Fitting a nanobody to a Bacteroidia thioredoxin

The surface around the active-site cysteines of this Bacteroidia thioredoxin poses a mixed chemical problem. Its loops and helices set hydrophobic side chains beside charged ones and exposed backbone, so a binder must cover the greasy parts while compensating any polar group it strips of water.

The target sequence is: MNQRFLNIIKSSKPVVVDFYADWCGPCKAVLPILKKVKEEVKGVRIVKVDVDRNPIIASHFKVHRIPTLIVFKNGEPIWTHEGAFCLEKLKSVLQETKVEK

The starting binder, a 125-residue nanobody, is: QVQLVESGGGVVQPGRSLRLSCAASGSIFSFYSMGWYRQAPGKQRELVASISPDGSGINYADSVKGRFTISRDNSKNTMYLQMNSLKPEDTAVYYCYATRQVKNNASNAEMEFYWGQGTQVTVSS

Computed backbone of the complex, before any changes:
Amino acid sequence: MNQRFLNIIKSSKPVVVDFYADWCGPCKAVLPILKKVKEEVKGVRIVKVDVDRNPIIASHFKVHRIPTLIVFKNGEPIWTHEGAFCLEKLKSVLQETKVEK
Amino acid sequence: QVQLVESGGGVVQPGRSLRLSCAASGSIFSFYSMGWYRQAPGKQRELVASISPDGSGINYADSVKGRFTISRDNSKNTMYLQMNSLKPEDTAVYYCYATRQVKNNASNAEMEFYWGQGTQVTVSS
């Protein structure tokens, strides 16, 4: 598995990972959601993973549906969401996660 | 469901050629995009070449353009990588990869993906 990616998700701050592909129509709907989250939730890092260019990362996390968002903290996946419509759920998880550690 | 088996790896001197094969079984081969990835010691796995289901869409990494040729024979369920003018920096484990879209709707897209076990290519004098 990509060591740079492993180092990124080890962060004590939440890291939102967006799994996508160019051929995935509904994946485009996640972009405005991520922009809003970045503006509204401080201390969050957003990383995009193209599953066609990073099949090893995608297969390790068993990402068979896209878009998929995974929130990582301290190297662990703490929340997963499949599908495009995730804004309020994502904001809620990130706000709770920042308070806890 | 789909099994991928690579073959054709080995030890060769710089400037020589090898041909890798990836045989697929267990599903309809012609539905899958296919590709070769490689991982050199101490390095990250990288894309080498990819080929669309009908063979018309082909991509190469810059480091192999003009030297490597990807192809497929859907009647034999096999993908190939012809590697010419091999260099020491081509030394790696080469992995076969297959993927396809399963569905694509308003909410999400589904995909399948499969990896082979890898075959070692070593280029040394």

All structures and binding outcomes here are computed rather than measured. Residues are numbered sequentially along each chain, without an antibody scheme. Each variant is made from the best design so far, the reference, and compared with it.

1. The first variant combines Ser33→Phe in CDR1 with Asn108→Ser in CDR3. Ser33 has no steady contact, and Asn108 only grazes target Pro26, Ile66 and Pro67. Carrying both swaps, the binder is predicted to attach more firmly, and it becomes the reference. Phe33 rests against target Asp52, while Ser108 hydrogen-bonds to target Arg65. Binder Tyr97 and Thr99 also gain hydrogen bonds to Asp52, though binder Asn104 loses one to target Trp23. Either swap could be responsible.

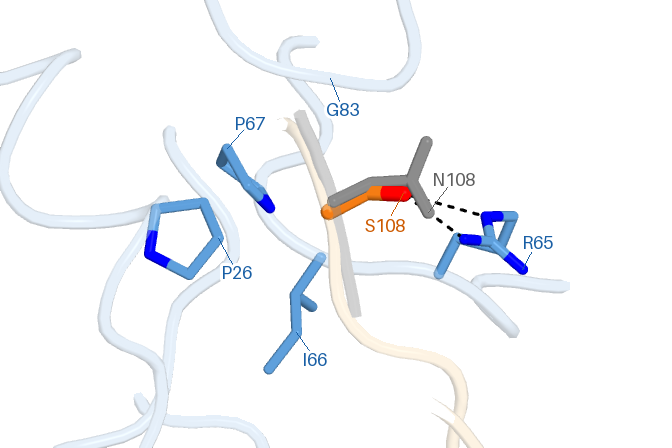
Asn108→Ser, with the old side chain gray, the new one orange, and target residues including Pro26, Arg65 and Ile66 blue. In every panel, a dashed line is a polar contact in that particular model; some don't hold up in repeat predictions, and the text doesn't count them.

2. Phe31→Leu changes a CDR1 residue with no steady contact, and Glu110→Lys reverses a CDR3 charge that forms a salt bridge with target Arg65. Adding them should make predicted binding about the same, so the reference stays. Leu31 finds no partner, and Lys110 still lies against Arg65. The salt bridge seems dispensable, perhaps because water competes for it.

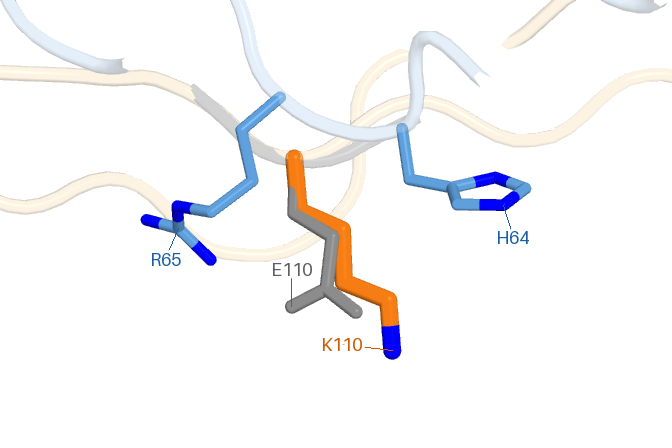
Glu110→Lys beside target His64 and Arg65.

3. Ala109→Ile is paired with Glu110→Lys. In CDR3, Ala109 touches target Trp23 and shares a backbone hydrogen bond with target Ile66, while Glu110 pairs with target Arg65. If both are applied, computed binding goes down. Ile109 keeps the backbone bond and also reaches target Cys24 and Pro26, but the salt bridge goes, as does binder Met111's packing against target His64. Extra local contact evidently does not ensure a better overall fit.

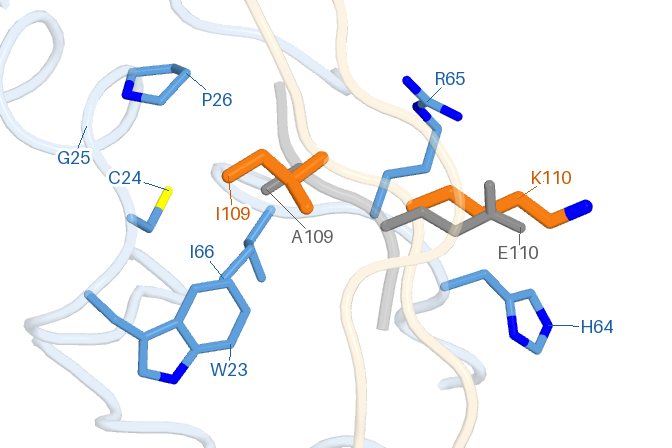
Ala109→Ile and Glu110→Lys with target Trp23, Cys24, Pro26, Arg65 and Ile66.

4. Gln101→Glu puts a charge on a CDR3 residue that leans on target Trp23. When it enters the reference, predicted binding declines sharply. The binder can no longer be placed reliably, so there are no new contacts to read. Since the shape hardly changes, the likely cost is partly burying a carboxylate against the indole ring.

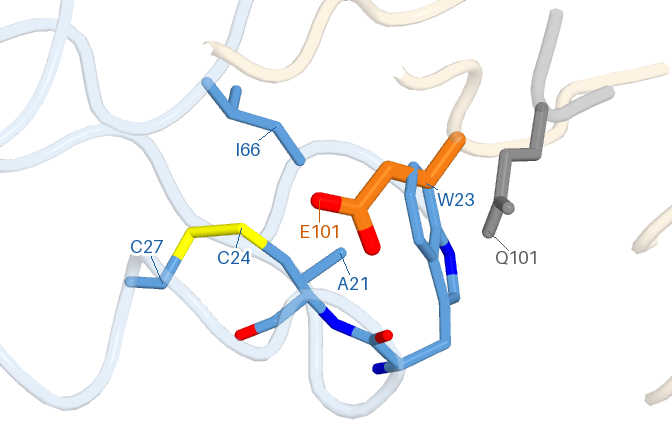
Gln101→Glu, laid onto the reference pose, near target Trp23, Cys24 and Ile66.

5. Ala109→Ile now comes alone, enlarging the residue that meets target Trp23 and the Ile66 backbone. With this swap, the binder is expected to attach far less firmly. No dependable binding geometry emerges. The branched side chain may be hard to accommodate in this version of the interface.

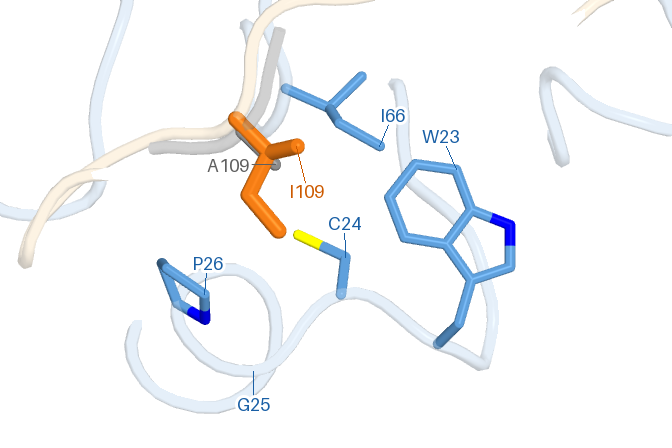
Ala109→Ile near target Trp23, Cys24, Pro26 and Ile66.

6. Gln101→Glu and Glu110→Lys together alter the binder's contacts with target Trp23 and Arg65. The pair should make binding weaker, according to the model. Both new side chains still touch those partners, but the salt bridge is lost and binder Thr99 no longer hydrogen-bonds to target Asp52. The drop is smaller than with Glu101 alone, possibly because lysine offsets the added negative charge.

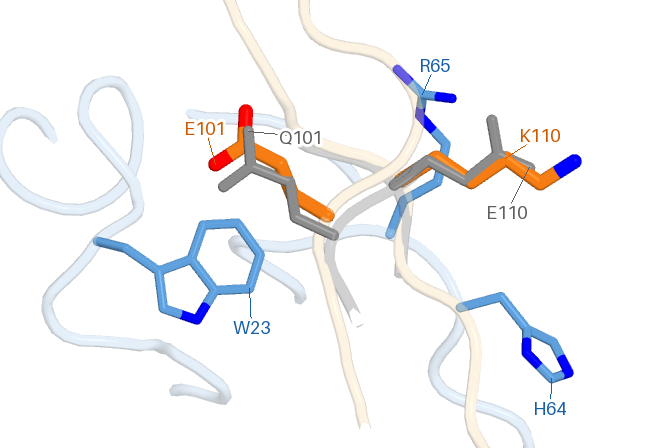
Gln101→Glu and Glu110→Lys with target Trp23, His64 and Arg65.

7. Tyr97→Lys and Phe113→Trp change the two ends of CDR3. Tyr97 hydrogen-bonds to the target Asp52 backbone and touches Pro55, while Phe113 covers target Val51, Pro55 and Ala58. If these swaps are applied, predicted binding goes down. The pose shifts, Lys97 scarcely reaches the target, Trp113 sits against target His64, and binder Tyr37 and Arg45 leave target Ile56. Poorer packing around that target helix is a plausible cause, attributable to neither swap alone.

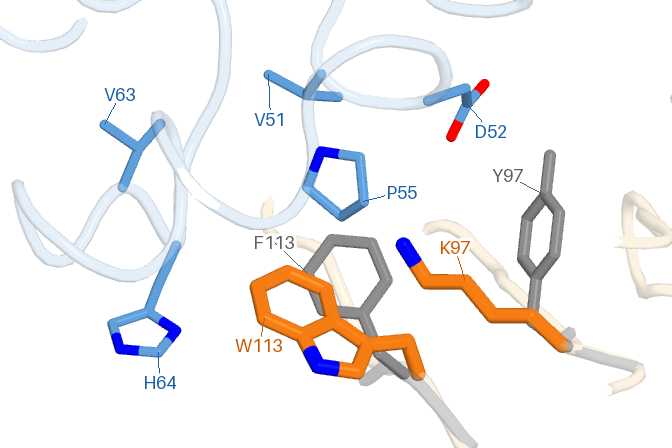
Tyr97→Lys and Phe113→Trp, with the old binder laid onto the new pose, near target Asp52, Pro55 and His64.

8. Glu110→Lys, opposite target Arg65, is joined by Met111→Tyr. Met111 nestles among target Trp23, Val51, His64 and Ile66, with a backbone hydrogen bond to His64. When both enter the reference, modelled binding improves, and both are carried forward. Lys110 touches Arg65 without a salt bridge. Tyr111 keeps methionine's contacts, adds packing against target Val63 and hydrogen-bonds to its backbone. A ring with a polar tip plausibly suits this hollow, although the swap is not tested alone.

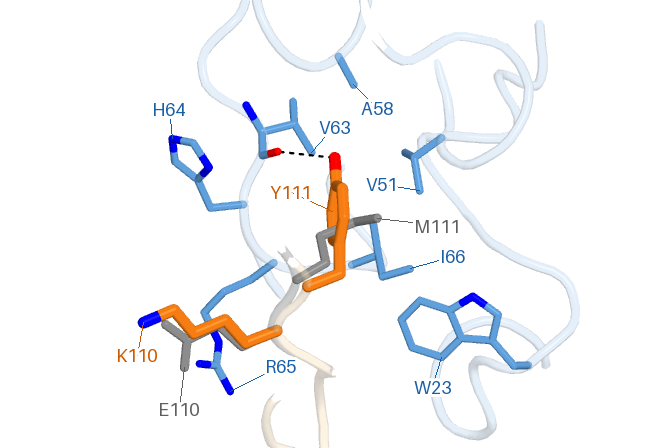
Met111→Tyr and Glu110→Lys among target Trp23, Val51, Val63, His64 and Arg65.

9. Ala109→Ile is tried on this new reference, where alanine still contacts target Trp23 and the Ile66 backbone. Carrying it, the binder is predicted to hold far less firmly. Ile109 adds target Cys24 and Pro26, but binder Phe33 leaves target Asp52 and Arg53, and binder Tyr97 loses its hydrogen bond to Asp52. Fitting the extra bulk here may pull another part of the interface loose.

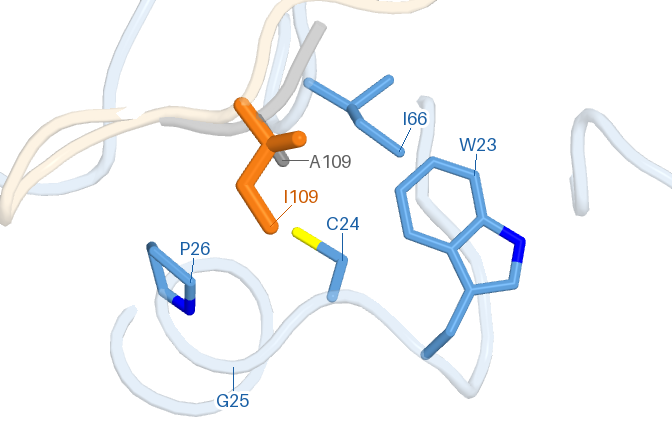
Ala109→Ile beside target Trp23, Cys24, Pro26 and Ile66.

10. Tyr111→Asp replaces the ring lodged among target Trp23, Val51, Val63, His64 and Ile66. This swap should make predicted binding much weaker. The model settles on no trustworthy pose. Aspartate is probably too short to fill the hollow and too costly to dehydrate there.

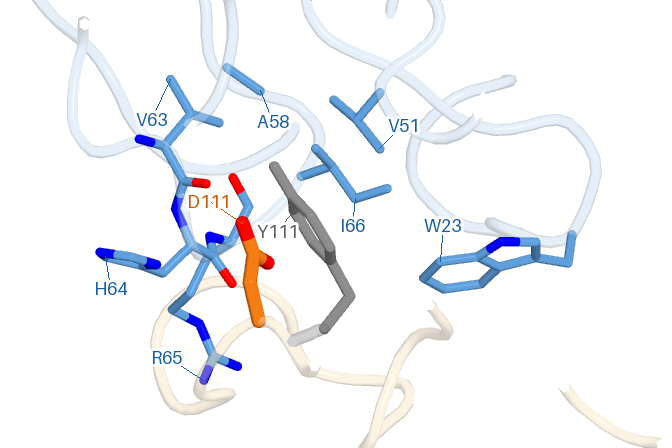
Tyr111→Asp, laid onto the reference pose, among target Trp23, Val51, Val63 and Ile66.

11. Asn59→Ile changes a CDR2 residue that brushes target Arg53, and Tyr111→Trp enlarges the ring bonded to target Val63. If both are made, computed binding falls steeply. Ile59 remains marginal. Trp111 keeps most contacts and reaches target Ala58, but loses both packing and hydrogen bonding with Val63. That suggests aromatic bulk is not enough, though a cost from Ile59 cannot be excluded.

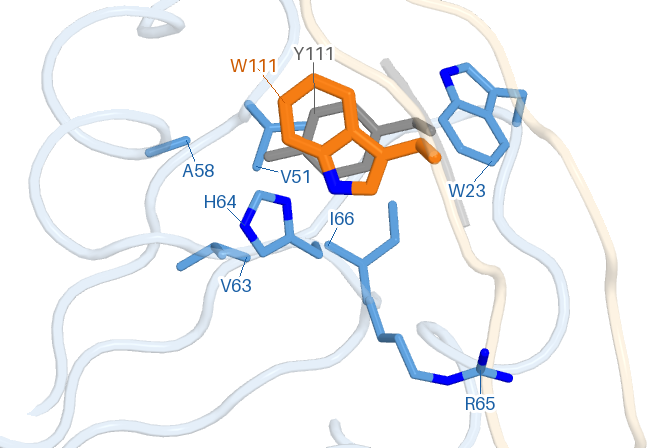
Tyr111→Trp among target Trp23, Val51, Ala58, Val63 and His64.

12. Tyr97→Arg replaces the ring that touches target Pro55 and bonds to the Asp52 backbone. When it is introduced, predicted binding improves, giving a new reference. Arg97 forms a salt bridge with Asp52, binder framework residue Tyr37 takes over the backbone hydrogen bond, and binder Phe33 moves to target Trp23. Arginine's reach and forked tip probably suit the carboxylate. Lysine made no such bridge in variant 7, although it came with a second swap.

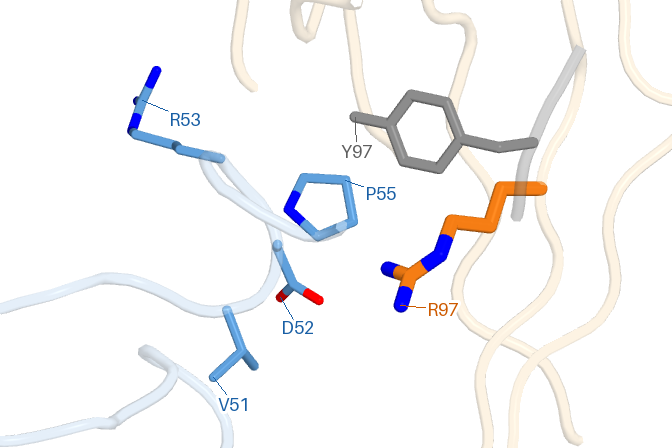
Tyr97→Arg with target Val51, Asp52, Arg53 and Pro55.

13. Asn105→Thr alters a CDR3 residue that skims target Pro26 and Arg65, while Tyr111→His shrinks the ring between target Trp23 and Val63. With both, the binder is expected to attach much less firmly. It adopts a different pose, with Thr105 out of steady contact and His111 against target Trp23, Cys24 and Pro26, its backbone bonded to Ile66. Histidine may be too small and polar to hold tyrosine's place, though Thr105 could contribute.

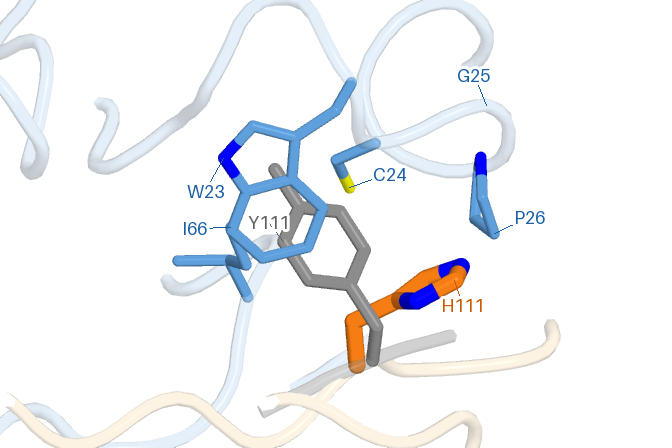
Tyr111→His, with the old binder laid onto the new pose, near target Trp23, Cys24, Pro26 and Ile66.

14. Lys103→Phe and Ser108→Arg change two CDR3 neighbours of target Arg65: Lys103 grazes it, while Ser108 lies against it and hydrogen-bonds to it. Adding them should make modelled binding far weaker. In the altered pose, Phe103 has no steady partner and Arg108 only brushes target Ala84. A long cation may crowd and repel Arg65, but the two effects cannot be separated.

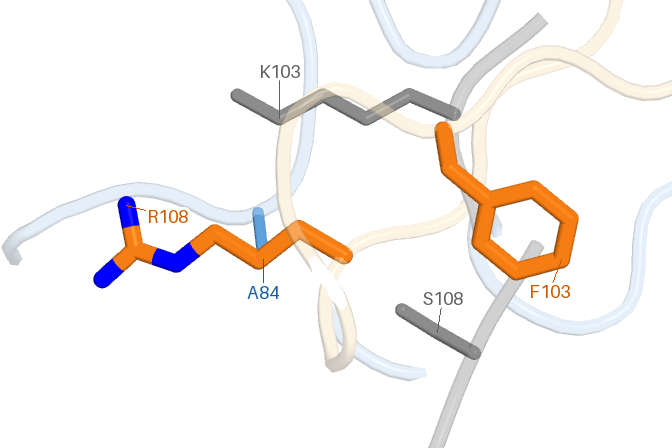
Ser108→Arg and Lys103→Phe, with the old binder laid onto the new pose and target Ala84 drawn.

15. Ser107→Thr accompanies Tyr111→Pro. In CDR3, Ser107 touches target Phe85 and bonds backbone to backbone with Ala84, as Tyr111 does with target His64 from its hollow. If both are applied, predicted binding drops a long way. The pose shifts, Thr107 disengages, and Pro111 lands by target Trp23, Cys24 and Pro26, bonded to the Ile66 backbone. Proline lacks both the phenol and a backbone NH, which could explain the slip, although threonine may share the responsibility.

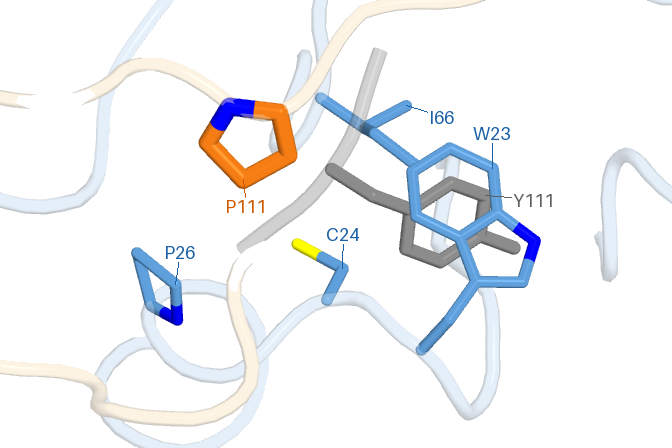
Tyr111→Pro, with the old binder laid onto the new pose, near target Trp23, Cys24, Pro26 and Ile66.

16. Phe33→Leu trims a contact with target Trp23, and Ser107→Tyr enlarges the residue beside target Ala84 and Phe85. When they are introduced, computed binding holds roughly steady, and neither is kept. Leu33 makes only glancing contact, while Tyr107 preserves serine's backbone bond and packing. Position 107 may work mainly through its backbone, unless opposing effects cancel here.

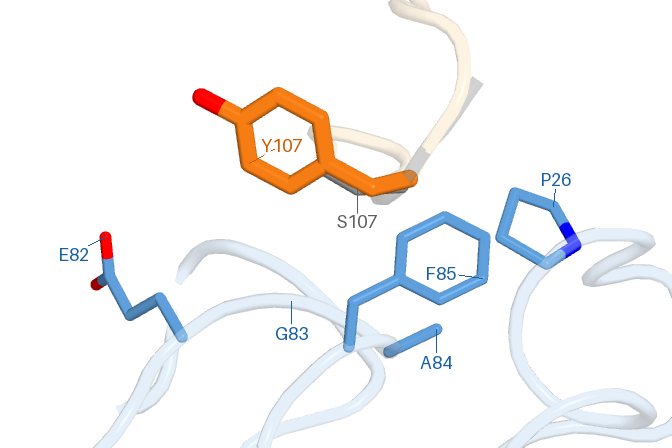
Ser107→Tyr near target Pro26, Ala84 and Phe85.

17. Thr99→Val is combined with Ala109→Ile, both in CDR3. In this reference, Thr99 only skims target Trp23 and Asp52, and Ala109 retains just its backbone bond to target Ile66. Carrying both, the binder is predicted to attach far more firmly, and both are kept. Val99 still makes little contact, while Ile109 keeps the bond and covers target Trp23, Cys24 and Pro26, this time with no losses elsewhere. Isoleucine made the same contacts in variants 3 and 9, so they do not explain the reversal. Arg97 may now secure the Asp52 side, or Val99 may help the loop accommodate the bulk.

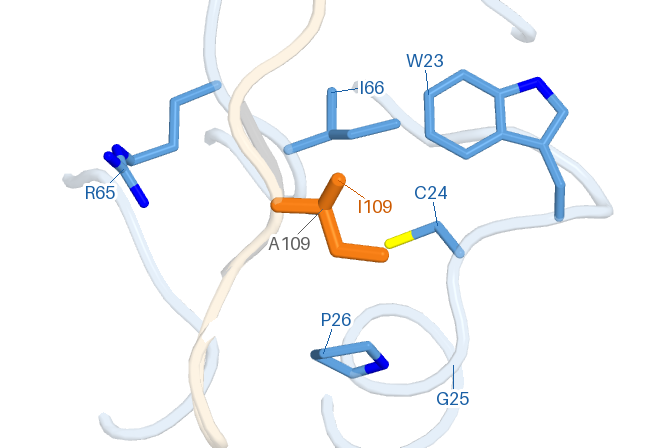
Ala109→Ile with target Trp23, Cys24, Pro26, Arg65 and Ile66.

Variant 17 is the best design overall, with a confidently modelled interface and predicted binding far better than at the start. It carries Ser33→Phe, Tyr97→Arg, Thr99→Val, Asn108→Ser, Ala109→Ile, Glu110→Lys and Met111→Tyr.

Its sequence is: QVQLVESGGGVVQPGRSLRLSCAASGSIFSFYFMGWYRQAPGKQRELVASISPDGSGINYADSVKGRFTISRDNSKNTMYLQMNSLKPEDTAVYYCRAVRQVKNNASSIKYEFYWGQGTQVTVSS

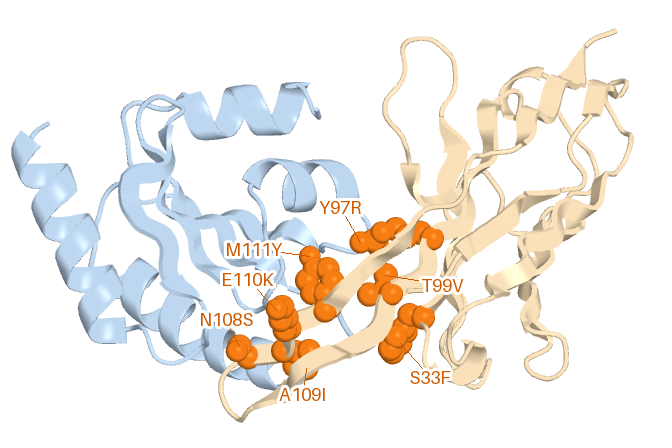
The final complex, with the target pale blue, the binder pale orange and side chains that differ from the start as orange spheres.

Against this target, the predictions favor a CDR3 whose backbone at positions 107, 109 and 111 pairs with target Ala84, Ile66 and His64. They favor tyrosine at binder position 111, filling the hollow and bonding to target Val63, and arginine at 97, facing target Asp52. A neutral glutamine at 101 suits target Trp23, and a small polar residue at 108 appears to suit target Arg65. Binder framework residues Tyr37 and Trp115 complete the interface against target Pro55.

Isoleucine at binder position 109 is favored only in the design that also has Arg97 and Val99, so it is best transferred with them. Positions 31 and 110 look more permissive, and leucine at 33 is tolerated alongside tyrosine at 107. The predictions argue against an acid at 101 or 111, against giving up Tyr111, and against combinations that move CDR3 off its backbone partners.